The surface this antibody Fv covers on TraF, a type IV secretory pathway protease from Bradyrhizobium, is a largely hydrophobic patch of strands bordered by loops. All the structures and binding outcomes here come from computation, not measurement.

Target sequence: MLASFAAGTPLVIYNASGSAPLGFYYLAQRLPGKGELAVLRPTPAIELLLVAHDIMPVPVPLLKQVAATPSEEVCRSKEPPGTISVNGQVLAEVQATDRAGRPLPAWDGCVHLVDGEYFLLQPHPFSFDSRYFGPILRCDILGVAFPIWTWNPDG

Starting Fv: VH: EVQLVESGGGLVQPGRSLRLSCTTSGFTFSDNFMSWFRQAPGKGLEWVGFISIESTGATAEYAAFVKGRFTISRDDSRSIAYLQMTSLKPEDTAVYYCSRIDVRYRDIEYWGQGTLVTVSS VL: DILMTQTPLSLSVTPGQPASISCKSSQSLEYLGGYQYLYWYLQKPGQSPQLLIYEGSKRASGVPERFSGSGSGTDFTLKIRRVEAEDVGVYYCMQFARKTATFGQGTKVEIK

Numbering runs sequentially along each chain, not by an antibody scheme. At the start, the heavy chain covers target Leu11, Val12, Phe24 and Ile148, the light chain reaches target Pro21, Thr150 and Trp151, and both touch target Trp149. Each design is built on and compared with the current lead, initially this Fv.

Design 1 pairs heavy-chain Thr59Asn with Arg106Tyr and ranks far worse. In the lead, heavy-chain Arg106 of CDR-H3 lies against target Phe146, Pro147 and Ile148, while heavy-chain Thr59 only grazes target Phe24. Losing the arginine is the likelier cause, but there is no reliable model of the mutant complex to check.

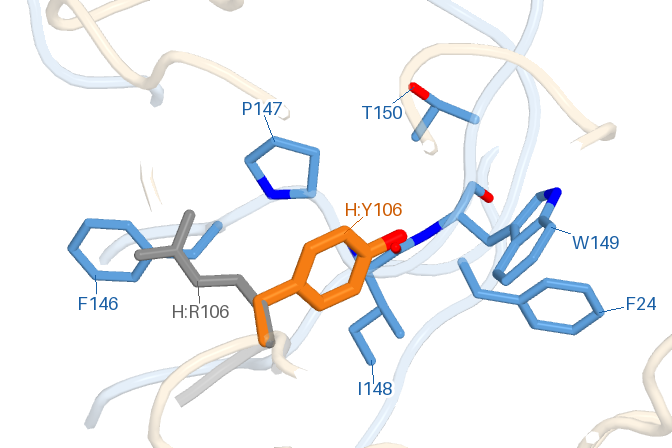
Heavy-chain Arg106Tyr overlaid on the earlier pose, with the old side chain gray, the new one orange, and target residues, including Phe146, Pro147 and Ile148, blue. Throughout, dashed lines are the polar contacts of just the one model drawn; the text goes by what most predictions agree on, which may be fewer bonds.

Design 2, heavy-chain Asp31Asn and Ser52Asn, is predicted to impair binding severely. The original residues rest on target Leu11 and Phe24, respectively. A larger polar group may fit poorly beside the phenyl ring, though the mutant's placement is too uncertain to say.

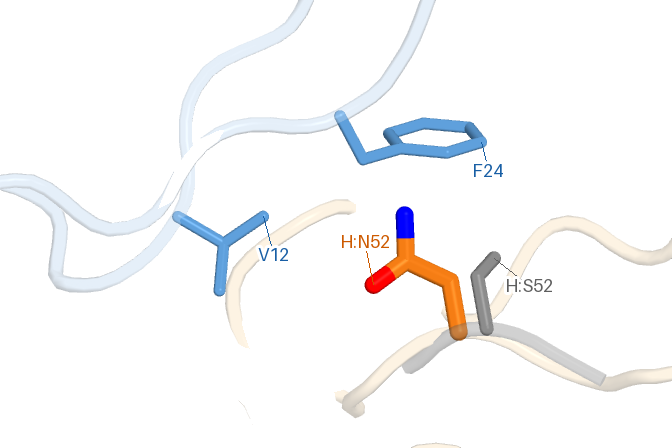
Heavy-chain Ser52Asn beside target Val12 and Phe24.

With heavy-chain Phe33Trp and light-chain Tyr35Phe, design 3 ranks far worse. Heavy-chain Phe33 sits among target Val12, Phe24 and Ile148, whereas light-chain Tyr35 just brushes target Phe146. No dependable pose emerges, so crowding by the larger indole is only a guess.

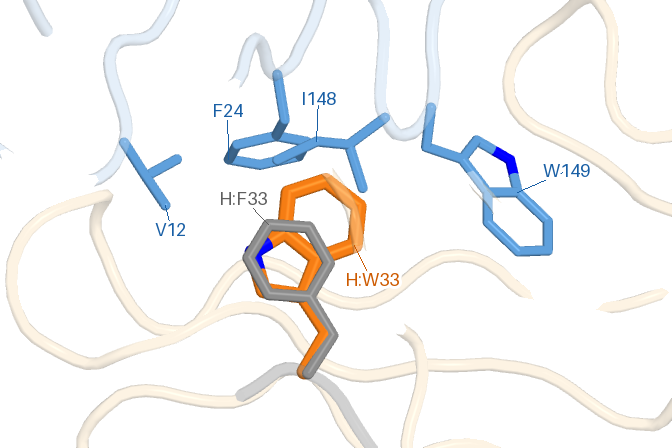
Heavy-chain Phe33Trp overlaid on the earlier pose, among target Val12, Phe24, Ile148 and Trp149.

Design 4 combines heavy-chain Ser52Asp and Thr56Ile with light-chain Tyr31Gly, and it ranks worse. Both heavy-chain positions originally touch target Phe24, and light-chain Tyr31 leans on target Pro21 and Pro147. The new geometry is unresolved, but adding charge beside a hydrophobic ring or removing aromatic packing against prolines could each be costly.

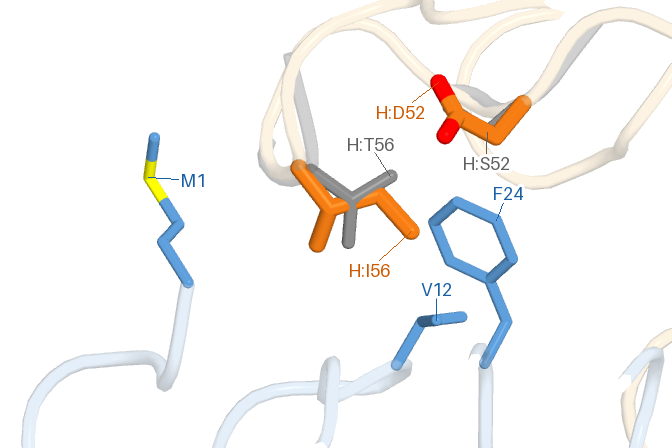
Heavy-chain Thr56Ile and Ser52Asp overlaid on the earlier pose, near target Met1, Val12 and Phe24.

Heavy-chain Arg106Tyr returns with light-chain Tyr31His in design 5, which ranks far worse. Both replaced residues contact target Pro147 in the lead, so that edge of the site may lose support. The mutant cannot be placed with confidence.

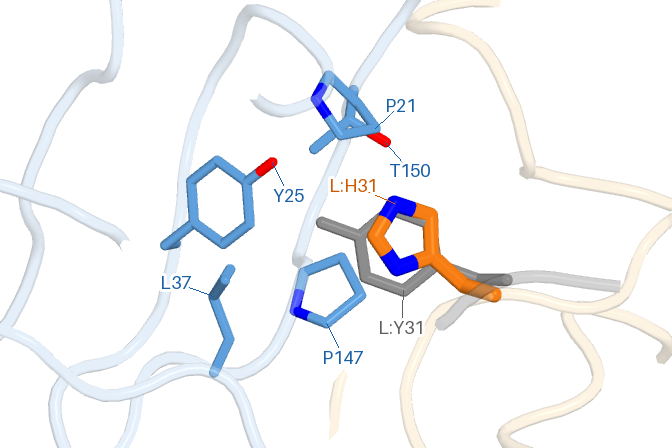
Light-chain Tyr31His overlaid on the earlier pose, near target Pro21, Pro147 and Thr150.

In design 6, heavy-chain Val103Tyr and Arg106Met are predicted to impair binding greatly. Heavy-chain Val103 fits against target Leu11, Val12 and Ile148, where tyrosine may be too bulky, and methionine lacks arginine's charged, hydrogen-bonding tip. Without a trustworthy pose, both explanations stay tentative.

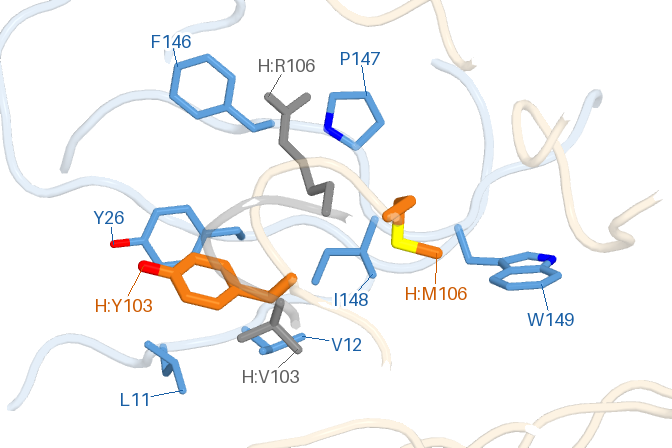
Heavy-chain Val103Tyr and Arg106Met overlaid on the earlier pose, facing target Leu11, Val12, Pro147 and Ile148.

Design 7 carries heavy-chain Phe50Leu and Ile108Asp and ranks far better, becoming the current lead. Heavy-chain Phe50 touches target Phe24 and Trp149, while leucine keeps only the tryptophan. Packing around that tryptophan reorganizes: heavy-chain Phe33 and Glu61 gain contact as heavy-chain Trp47 and Ile101 lose it, and that Phe33 also leaves target Val12.

The smaller leucine may let the indole settle more comfortably. Heavy-chain position 108 has no stable target contact before or after, but an indirect contribution cannot be excluded.

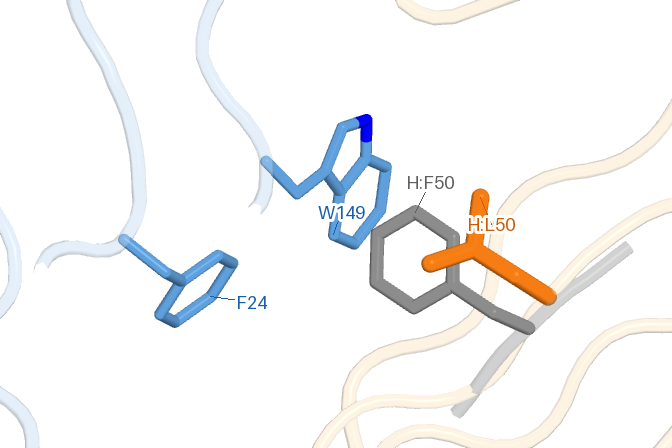
Heavy-chain Phe50Leu with target Phe24 and Trp149.

Design 8 makes the heavy-chain reversion Leu50Phe along with Ser52Thr and ranks worse. Both new residues press on target Phe24, and heavy-chain Ile101 regains target Trp149 while heavy-chain Glu61 loses it. This fits a preference for leucine, although the threonine confounds the comparison. Extra contact does not guarantee a better prediction.

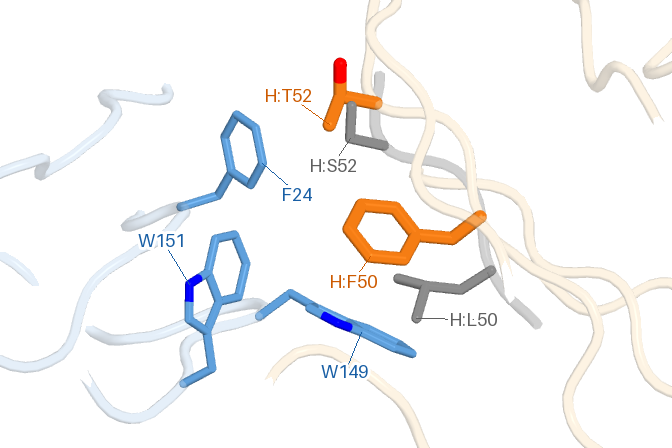
Heavy-chain Leu50Phe and Ser52Thr with target Phe24, Trp149 and Trp151.

Heavy-chain Ser52Thr joins light-chain Tyr37Phe and Phe96Asp in design 9, and the set is predicted to improve binding. The threonine meets target Phe24 and Trp149, where serine only skims Phe24. Light-chain Phe37 gives up the tyrosine's hydrogen bond to target Thr150, still lies against Thr150 and Trp151, and adds Pro21 and Asn152.

Light-chain Asp96 retains only glancing contact with target Trp149, but light-chain Lys99 now packs there, and light-chain Tyr31 gains a hydrogen bond to the backbone of target Ala20. A closer fit to the bordering loops may explain the gain, though no single mutation can claim it. All three enter the current lead.

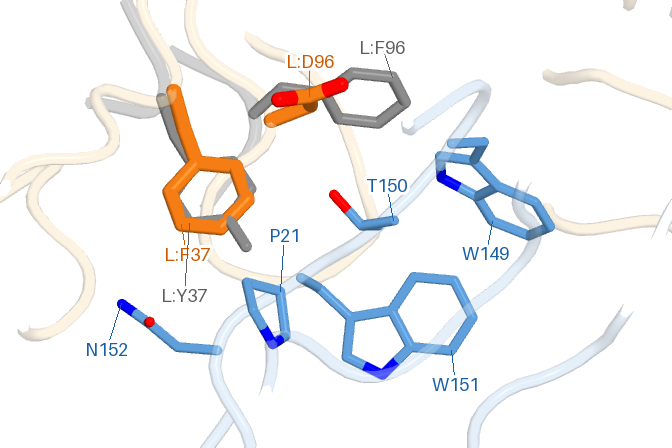
Light-chain Tyr37Phe and Phe96Asp with target Pro21 and Trp149 through Asn152.

Design 10, heavy-chain Thr59Lys with light-chain Ala97Ser, leaves predicted binding essentially unchanged and is not kept. Heavy-chain position 59 still hardly reaches target Phe24. Light-chain position 97 keeps its hydrogen bond to target Asn152, which joins the two backbones and so needs no particular side-chain group.

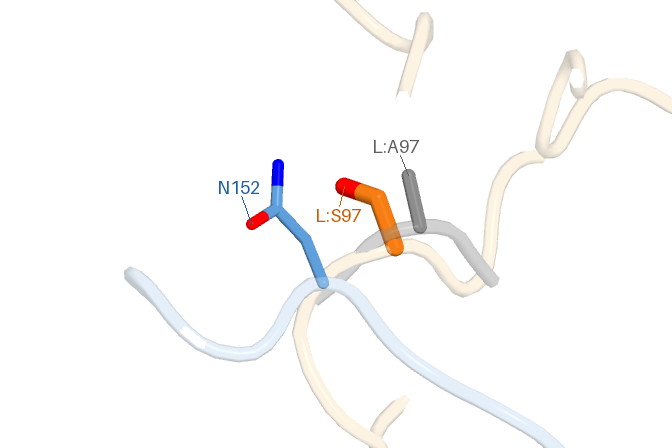
Light-chain Ala97Ser beside target Asn152.

Heavy-chain Thr56His and light-chain Lys99Arg make design 11 rank worse. The Fv adopts a different pose: heavy-chain position 56 leaves target Val12 and Phe24 for a patch around Glu47 and Leu50, and light-chain position 99 leaves target Trp149 and Trp151. The arginine forms a salt bridge with target Asp140 but sits near the like charge of target Arg41. The new contacts apparently do not make up for the old.

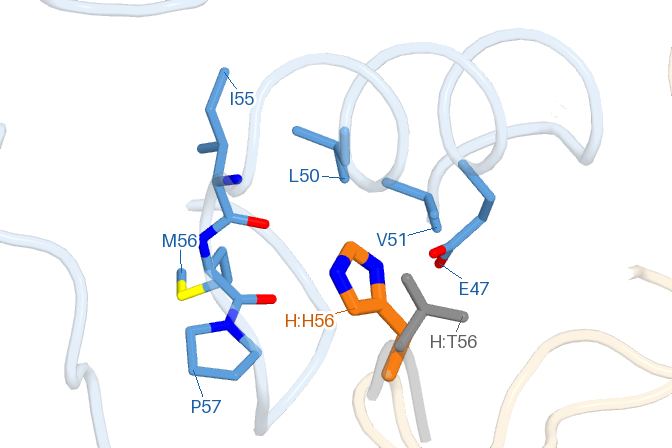
Heavy-chain Thr56His near target Glu47, Leu50, Val51 and Pro57, with the old binder overlaid on the new pose.

Design 12 combines light-chain Gly34Ala and Ala97Ser and ranks better, so both pass into the current lead. The new alanine lightly touches target Pro123, and the serine preserves the backbone bond to target Asn152. Nearby, light-chain Tyr35 moves from target Pro147 to Pro21 and hydrogen-bonds to Gln122, while light-chain Tyr31 trades target Ala20 for Asn152.

Since the serine brings no net gain in design 10, the alanine is the likelier contributor, perhaps by restricting the flexibility of CDR-L1. It is not tested alone, however.

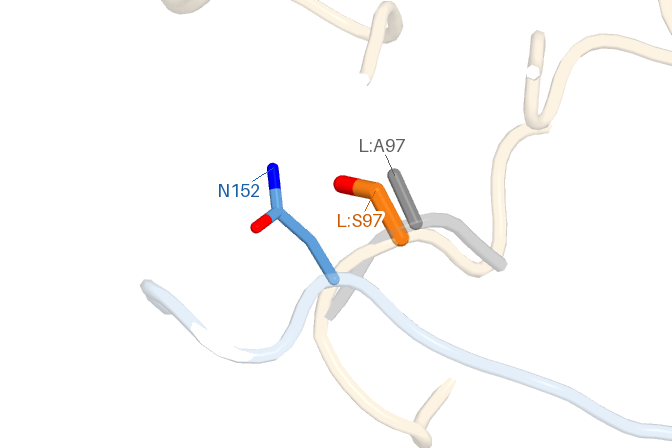
Light-chain Ala97Ser and target Asn152.

For design 13, heavy-chain Phe33Tyr and light-chain Phe37Trp are predicted to impair binding sharply. The tyrosine keeps target Phe24, Ile148 and Trp149, while the tryptophan loses target Trp151, adds Pro147 and hydrogen-bonds to Asn152. Elsewhere, heavy-chain Arg106 loses its hydrogen bond to the backbone of target Ile148, and light-chain Arg98 comes off target Gly155. The larger rings may disturb their neighbors, but the contacts do not fully explain so large a drop.

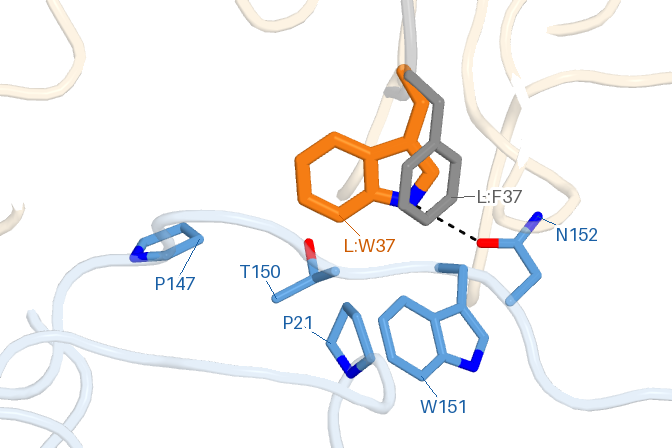
Light-chain Phe37Trp among target Pro21, Pro147, Thr150, Trp151 and Asn152.

Design 14, with heavy-chain Leu50Val and light-chain Lys99Phe, ranks far worse. Both original residues lie against target Trp149, and neither replacement holds a consistent target contact. The pose shifts, and heavy-chain Thr52 and Glu61 lose that tryptophan too. Valine may be too short to reach it, and phenylalanine too rigid to follow the lysine's path.

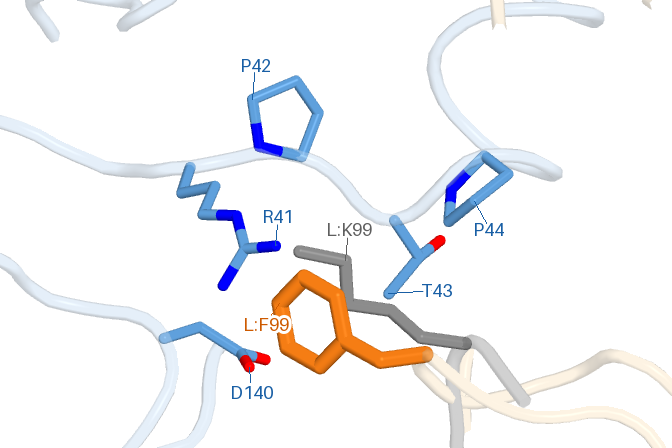
Light-chain Lys99Phe with target Arg41 through Pro44 and Asp140, the old binder overlaid on the new pose.

Heavy-chain Asp31Ile and light-chain Tyr35Pro leave design 15 about level with the current lead, which stays. Isoleucine touches target Leu11 just as aspartate does. Proline loses the tyrosine's contacts with target Pro21 and Gln122, but light-chain Ala34 and Tyr31 pick up target Pro21 and Ala20, respectively, which may compensate.

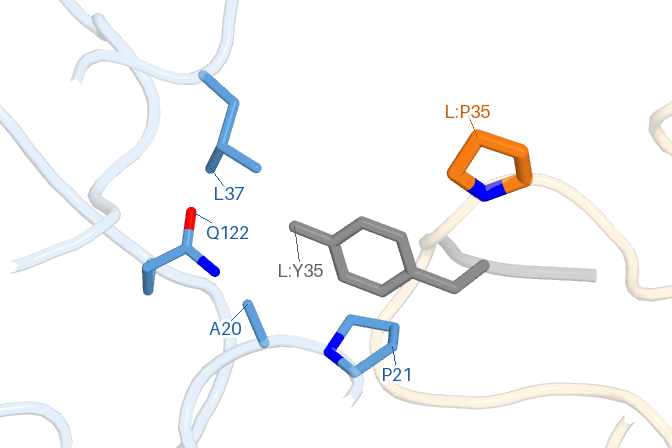
Light-chain Tyr35Pro with target Ala20, Pro21, Leu37 and Gln122.

Design 16 introduces heavy-chain Ile53Phe and light-chain Ser97Asp and ranks far worse. In the lead, the isoleucine rests on target Val12 and the serine's backbone bonds to target Asn152. Added bulk or charge could upset these contacts, but the modelled complex is too uncertain to tell which.

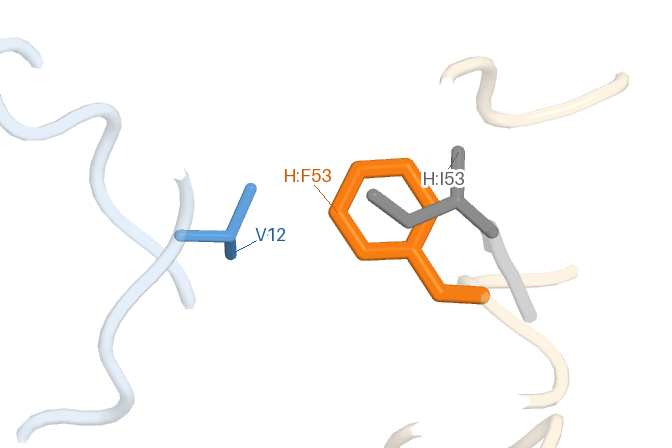
Heavy-chain Ile53Phe beside target Val12.

The best overall is design 12, which ranks far better than the start and has a confidently predicted interface. It carries heavy-chain Phe50Leu, Ser52Thr and Ile108Asp, plus light-chain Gly34Ala, Tyr37Phe, Phe96Asp and Ala97Ser.

Final Fv: VH: EVQLVESGGGLVQPGRSLRLSCTTSGFTFSDNFMSWFRQAPGKGLEWVGLITIESTGATAEYAAFVKGRFTISRDDSRSIAYLQMTSLKPEDTAVYYCSRIDVRYRDDEYWGQGTLVTVSS VL: DILMTQTPLSLSVTPGQPASISCKSSQSLEYLGAYQFLYWYLQKPGQSPQLLIYEGSKRASGVPERFSGSGSGTDFTLKIRRVEAEDVGVYYCMQDSRKTATFGQGTKVEIK

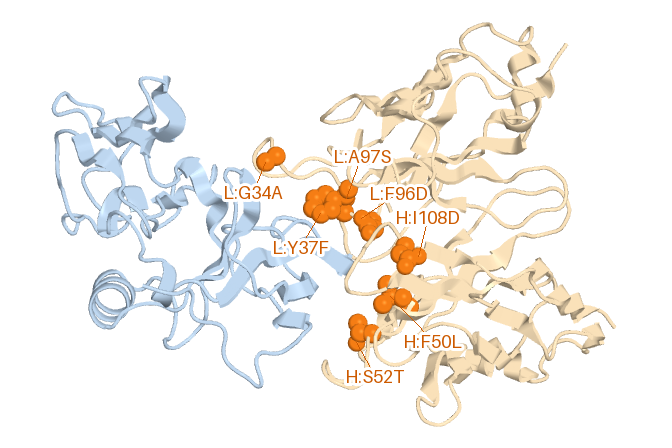
The final complex, with the target pale blue, the binder pale orange, and side chains that differ from the start as orange spheres.

The predictions favor a close fit of moderately sized side chains around target Trp149, Phe24 and Ile148. Heavy-chain Phe33, Leu50, Thr52 and Glu61 supply it, together with the long, flexible light-chain Lys99. Target Val12 suits the compact, branched heavy-chain Ile53, Thr56 and Val103, and heavy-chain Arg106 is worth keeping for its packing and hydrogen bond at target Ile148. Along the loops, the favored arrangement puts aromatic light-chain Tyr31 and Phe37 against target Pro21, with small residues at light-chain positions 34 and 97, the latter bonding through its backbone to target Asn152.

Because the mutations come in groups, the cautions are inferences. The predictions disfavor designs that replace heavy-chain Arg106 or light-chain Lys99, enlarge heavy-chain Phe33 or light-chain Phe37, put aromatics at heavy-chain positions 53 or 103, or swap heavy-chain Leu50 for the larger phenylalanine or the shorter valine.